A protein surface rich in hydroxyls, amides and exposed backbone poses a problem of exchange: a binder must replace the hydrogen bonds to water that it takes away, while covering whatever nonpolar surface is available. The site considered here, on a Reelin domain-containing protein from Gammaproteobacteria, mixed such polar groups with aromatic rings across its strands and loops.

Target sequence: MKIKLLSMLFVFISFYSNAAAPTCSSQHGGYCSYSGSVKSIYVNKGGSILMYFDQAMSPSEPGKANMNVTQFSAGIINISDNPEFAKMFYSTALAAQSTGRNITIQMRGSQSGYPVIDRIWLSSK

The starting design was a 66-residue minibinder that met the site with two helices: DDDEEVVEASFQYFIRQIRKKRENGDDDDDEEDEEDLFFAGMDFAYLLQENPEYAERTLKRLREFL

All structures and effects described here were predicted, and none was measured. Each variant was built from, and compared with, the current lead, the best design up to that point.

## Variant 1: D43H, Y46F

In the binder's second helix, D43 hydrogen-bonded to the backbone of target F72 and S73 and to the S73 hydroxyl, while Y46 lay against target Y52 and S73. With D43H and Y46F, predicted binding was much weaker, and no reliable pose emerged. Losing the carboxylate was a likely cause, although the tyrosine hydroxyl went with it.

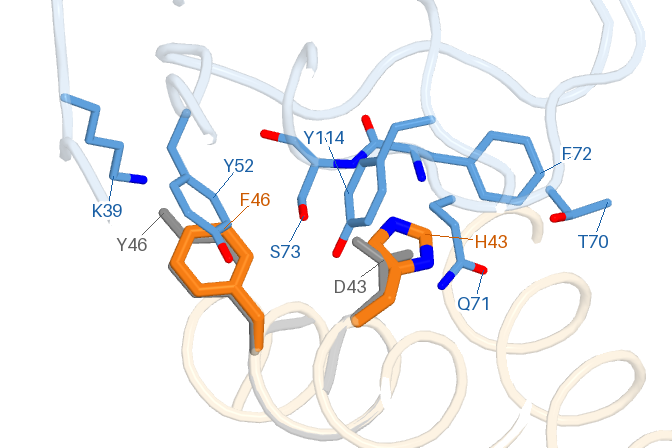
D43H and Y46F overlaid on the earlier pose near target Y52, F72 and S73, with old side chains gray, new ones orange and target residues blue. Each close-up shows one of several predicted models, with close polar atoms joined by dashes; a bond that most other predictions lack is treated as absent in the text.

## Variant 2: F38E, D43E

F38E replaced a ring that grazed target Y42, and D43E lengthened the acid bonded to target F72 and S73. The pair came out ahead in the prediction and became the current lead. E43 kept those bonds, while E38 made no lasting contact. Binder Y46 gained a hydrogen bond to target K39, and binder E35 lost one to target S112. The longer acid may have let the helix settle differently, but neither mutation was tested alone.

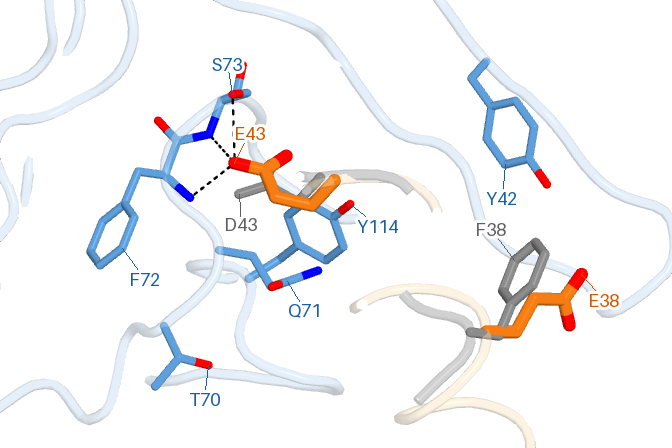
F38E and D43E with target Y42, Q71, F72 and S73.

## Variant 3: V6R

On the first helix, V6 rested against target P59 and F72. V6R made predicted binding weaker. The arginine kept both contacts, reached target A56 and hydrogen-bonded to the target M57 backbone, while binder A9 lost contact with target P59. These changes, mostly gains, did not readily explain the result.

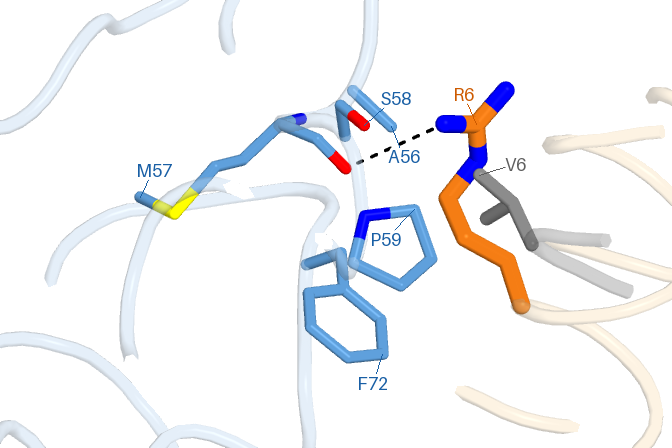
V6R beside target A56, M57, P59 and F72.

## Variant 4: V6I, E35D

V6I enlarged the side chain on target P59 and F72, and E35D shortened a second-helix acid bonded to target S48. This variant fell behind in the prediction. I6 added target A56, but D35 held no steady contact, so the loss of reach may have outweighed the extra packing.

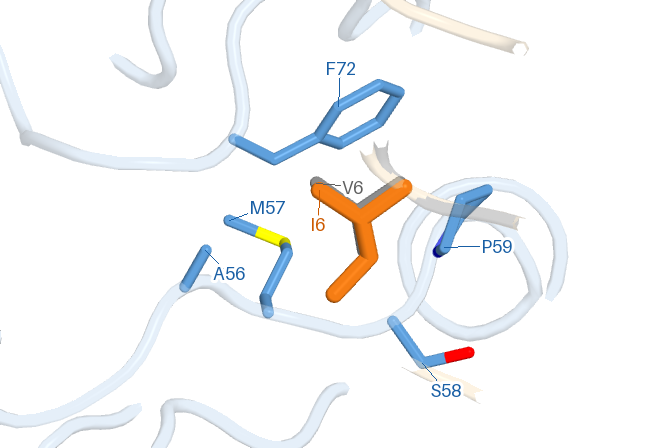
V6I near target A56, P59 and F72, with the old binder overlaid on the new pose.

## Variant 5: F39L

The ring of F39, on the second helix, touched target L50, S112 and Y114, and its backbone bonded to target Q71. F39L left predicted binding about the same and was not kept. Leucine retained the Q71 and Y114 contacts, and new hydrogen bonds from binder E35 and E43, to target N44 and Y114 respectively, perhaps offset the lost packing.

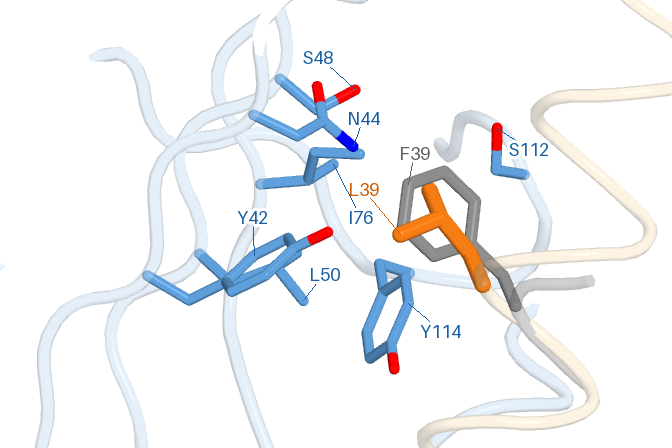
F39L among target L50, S112 and Y114.

## Variant 6: V6I, R16L, E35I

V6I, at target P59 and F72, was joined by R16L, at a marginal contact with target T70, and E35I, at the bond to target S48. Predicted binding was weaker. I6 again reached target A56, L16 had no stable partner, and I35 only brushed target S112. As in variant 4, the cost could have come from either losing E35 or introducing I6.

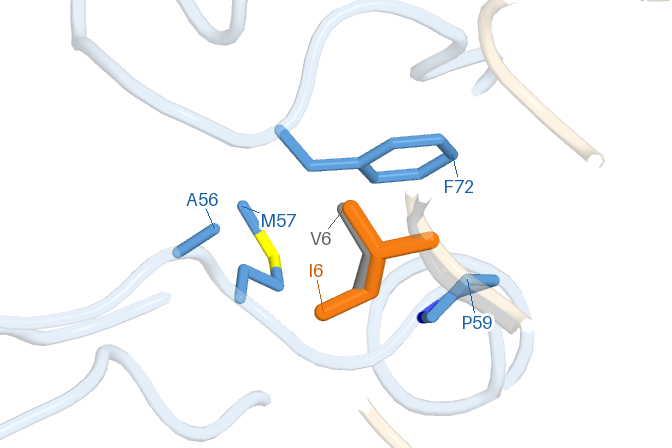
V6I with target A56, M57, P59 and F72.

## Variant 7: D3T, F39V, A40L

D3T and A40L altered residues that skimmed target Q55 and Q71 respectively, while F39V removed the ring from target L50, S112 and Y114. The prediction put this variant far behind, without a dependable pose. Valine may have been too short, or leucine too bulky so near Q71.

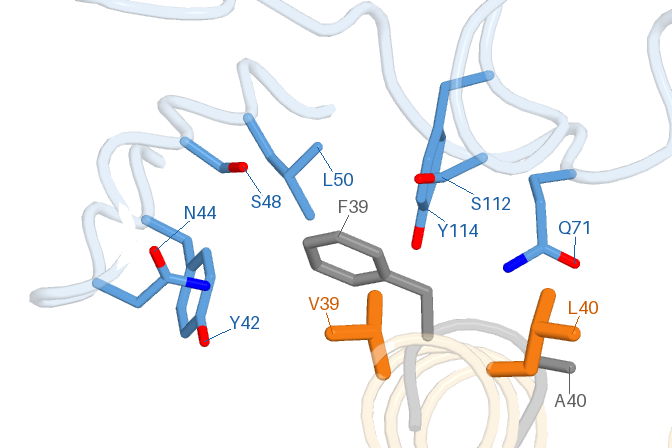
F39V and A40L overlaid on the earlier pose near target L50, Q71 and Y114.

## Variant 8: V6I, F39T

V6I, facing target P59 and F72, was paired with F39T, facing target L50, S112 and Y114. Predicted binding was far weaker, and the binder could not be placed with confidence. Other V6I variants had kept a pose, which pointed toward threonine, a short, β-branched residue poorly suited to helices.

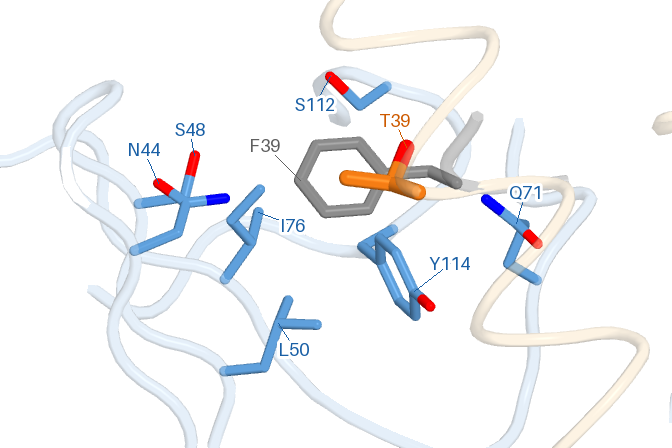
F39T near target L50, Q71, S112 and Y114.

## Variant 9: R16E, E43V, L47R

E43V removed the acid bonded to target F72 and S73. R16E changed a glancing contact with target T70, and L47R another with target A56 and S73. Together they came out far behind in the prediction, with no trustworthy pose. Valine's inability to make side-chain hydrogen bonds was one plausible cause.

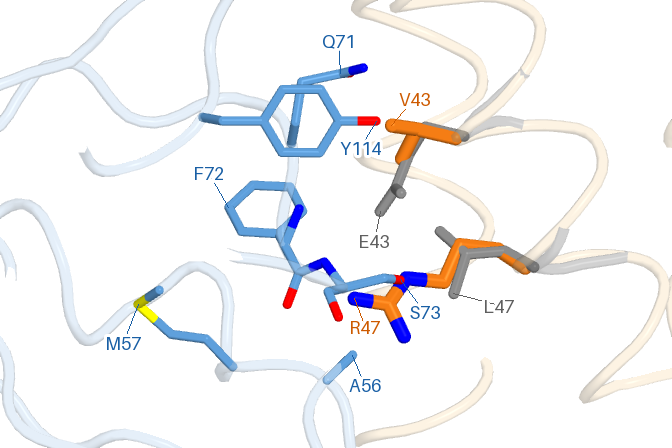
E43V and L47R overlaid on the earlier pose near target A56, F72 and S73.

## Variant 10: A9V, F39L, E43D

A9V enlarged a residue touching target P59 and F72, F39L replaced the ring at target L50, S112 and Y114, and E43D shortened the acid at target S73. The result was weaker predicted binding. V9 now met target T70 and F72, L39 met target S48 and S112, and D43 kept its bonds while adding target Q71 and Y114. Since F39L alone had been neutral, the bulkier V9 or shorter D43 seemed likelier to be responsible.

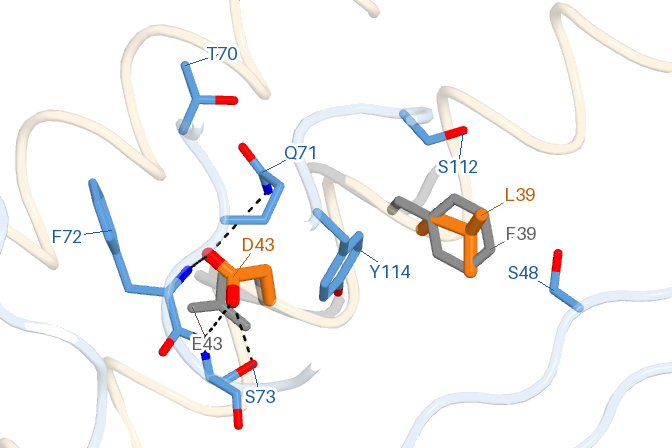
F39L and E43D with target S48, Q71, S73 and Y114.

## Variant 11: S10A, D33I, F39L

S10A changed a residue grazing target F72, D33I one with no steady partner, and F39L the ring at target L50, S112 and Y114. Predicted binding was stronger, and all three mutations entered the current lead. A10 lay lightly against target T70 and Q71, I33 remained unengaged, and L39 met target S48. Binder D2 gained a hydrogen bond to target S58, and binder Y13 one to the target S112 backbone. A shift of the first helix may have helped, though no single mutation could be credited.

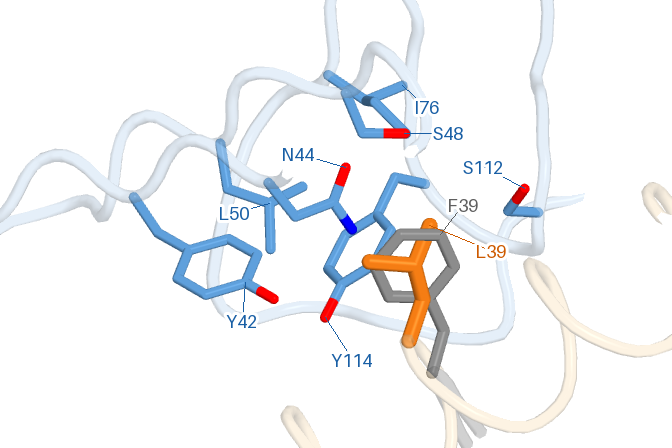
F39L beside target S48, L50, S112 and Y114.

## Variant 12: G41A

G41A added a methyl group at a second-helix position lacking steady target contact. The variant drew level in the prediction and was not carried forward. Alanine also found no partner, and its usual advantage in helices brought no evident benefit.

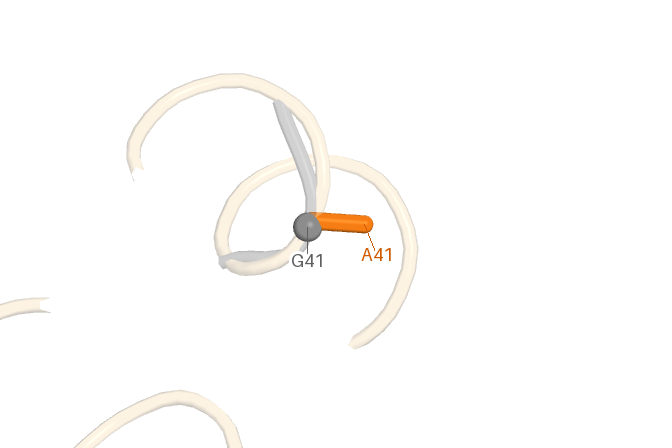
G41A, with no target residue near enough to be drawn.

## Variant 13: V6E

In the current lead, V6 touched target A56, P59 and F72. V6E made predicted binding much weaker. Glutamate kept only P59 and F72, and probably paid heavily for shedding water from its carboxylate beside these nonpolar rings.

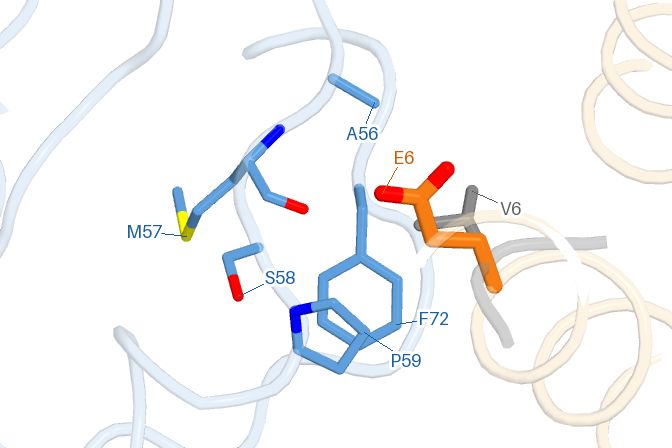
V6E next to target A56, P59 and F72.

## Variant 14: E5W, E43I

E5W enlarged a residue lying on target P59, and E43I removed the acid now bonded to target F72, S73 and Y114. The variant finished far behind in the prediction and had no credible pose. A hydrocarbon facing those polar groups was the likely fault, though tryptophan may have contributed.

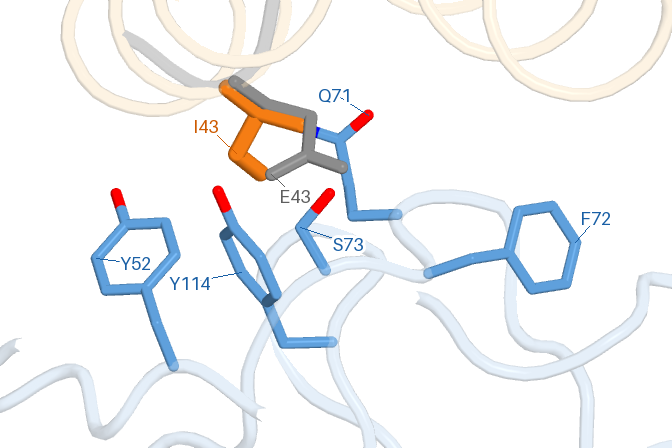
E43I overlaid on the earlier pose near target F72, S73 and Y114.

## Variant 15: E35H, D36Y, E43H

These mutations replaced three hydrogen-bonding acids: E35 at target N44 and S48, D36 at target S112, and E43 at target F72, S73 and Y114. Much weaker predicted binding followed, with the pose left uncertain. The rings presumably could not reproduce the carboxylates' bonding geometry.

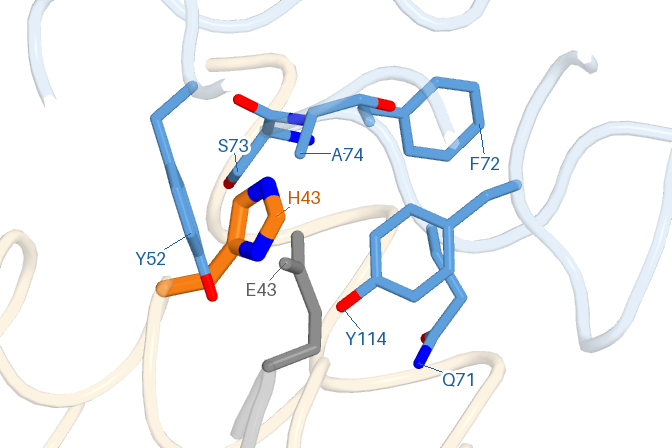
E43H overlaid on the earlier pose near target Q71, F72, S73 and Y114.

## Variant 16: V6Y, Y13T, R16G

Along the first helix, V6 touched target A56, P59 and F72, Y13 spanned target T70, Q71 and S112, and R16 skimmed T70. V6Y, Y13T and R16G put the design far behind in the prediction. Y6 missed F72, T13 kept only Q71, and binder D2 lost its bond to target S58. Both the lost contacts and a helix loosened by glycine could have mattered.

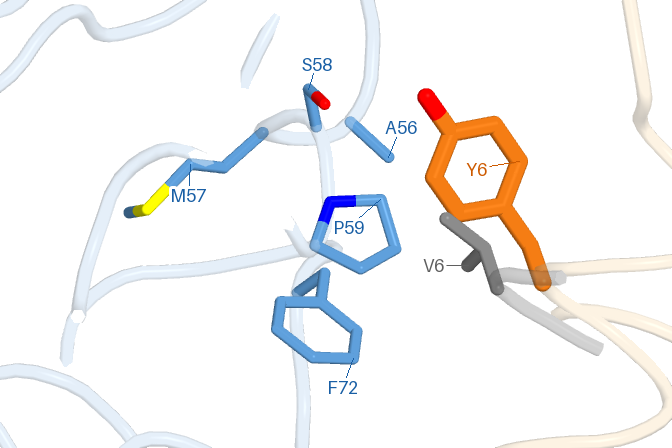
V6Y with target A56, S58, P59 and F72.

## Variant 17: A10L

A10L enlarged a side chain that only just reached target T70 and Q71. Predicted binding became far weaker, and no convincing pose remained. There was probably too little room for leucine between the helix and this target loop.

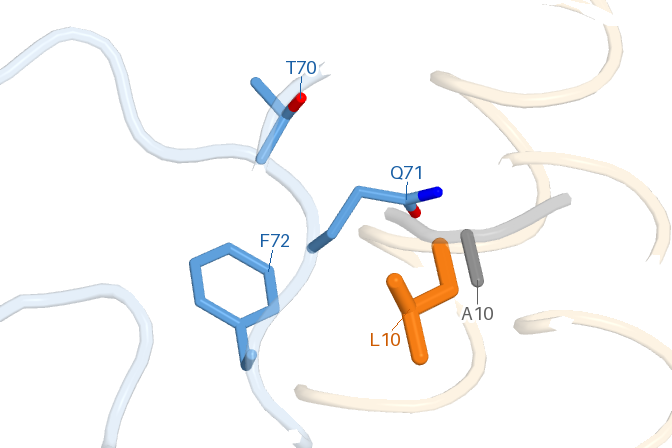
A10L beside target T70, Q71 and F72.

## Variant 18: D36T, L39K

D36T removed an acid bonded to target S112, and L39K put a charge where leucine touched target S48. The pair trailed far behind in the prediction, without a secure pose. Partial burial of lysine, loss of the aspartate's bond, or both could have been responsible.

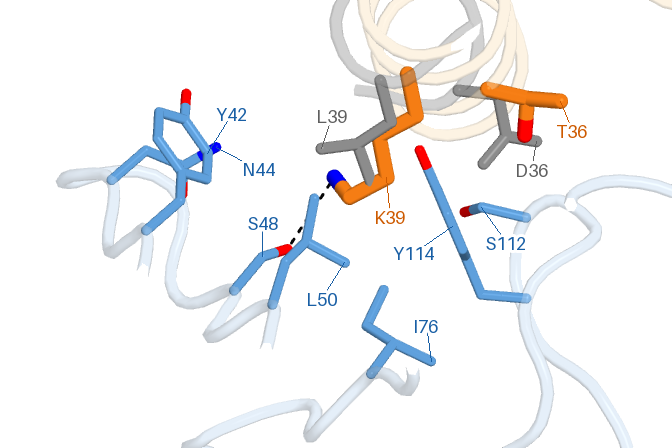
D36T and L39K near target S48, L50, S112 and Y114.

## Variant 19: V6R

V6R again replaced the valine, which now touched target A56, P59 and F72. This time predicted binding was stronger, and the mutation was kept. Arginine preserved those contacts and bonded to the target M57 backbone, while binder A9 lost target F72. R6 had made the same contacts in variant 3, so they did not explain the reversal; the intervening S10A, D33I and F39L may have positioned the helix to accommodate it.

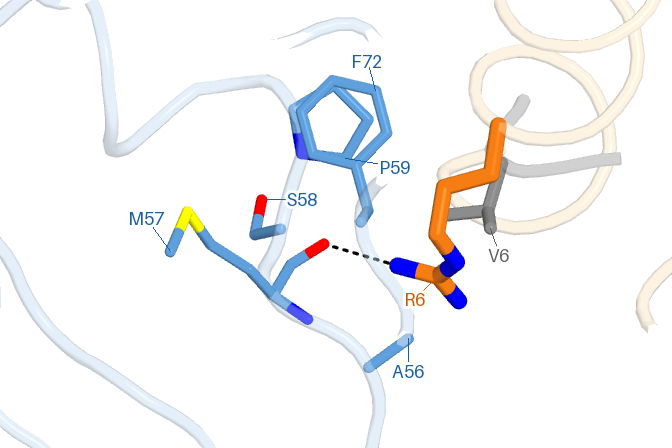
V6R among target A56, M57, P59 and F72.

## What the target favored

Variant 19 was the best design overall. Carrying V6R, S10A, D33I, F38E, F39L and D43E, it came out far ahead of the start in the prediction, with a confidently modelled interface.

Final sequence: DDDEERVEAAFQYFIRQIRKKRENGDDDDDEEIEEDLELAGMEFAYLLQENPEYAERTLKRLREFL

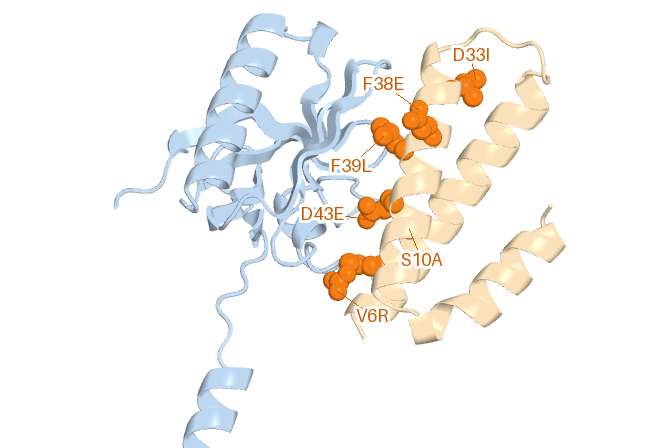
The final complex, with the target pale blue, the binder pale orange and side chains that differ from the start as orange spheres.

The predictions favored a carboxylate at binder position 43, glutamate in the best designs, bonded to the target F72–S73 backbone and nearby hydroxyls. Every variant lacking this acid lost its pose, although each carried other mutations. Binder E35 and D36 supplied further hydrogen bonds, to target N44, S48 and S112, and no variant replacing them gained. Binder Y13 and Y46 combined aromatic packing with hydrogen bonding, while binder M42, never varied, covered target Y42.

Position 39 accepted leucine or phenylalanine, whereas variants with valine, threonine or lysine there fared very poorly. Position 10 favored a small side chain over leucine. At position 6, the predictions favored covering target P59 and F72 with valine or, once the later mutations were present, arginine. The main things to avoid were an acid against that nonpolar patch, bulk beside target T70 and Q71, and loss of the carboxylate facing target S73.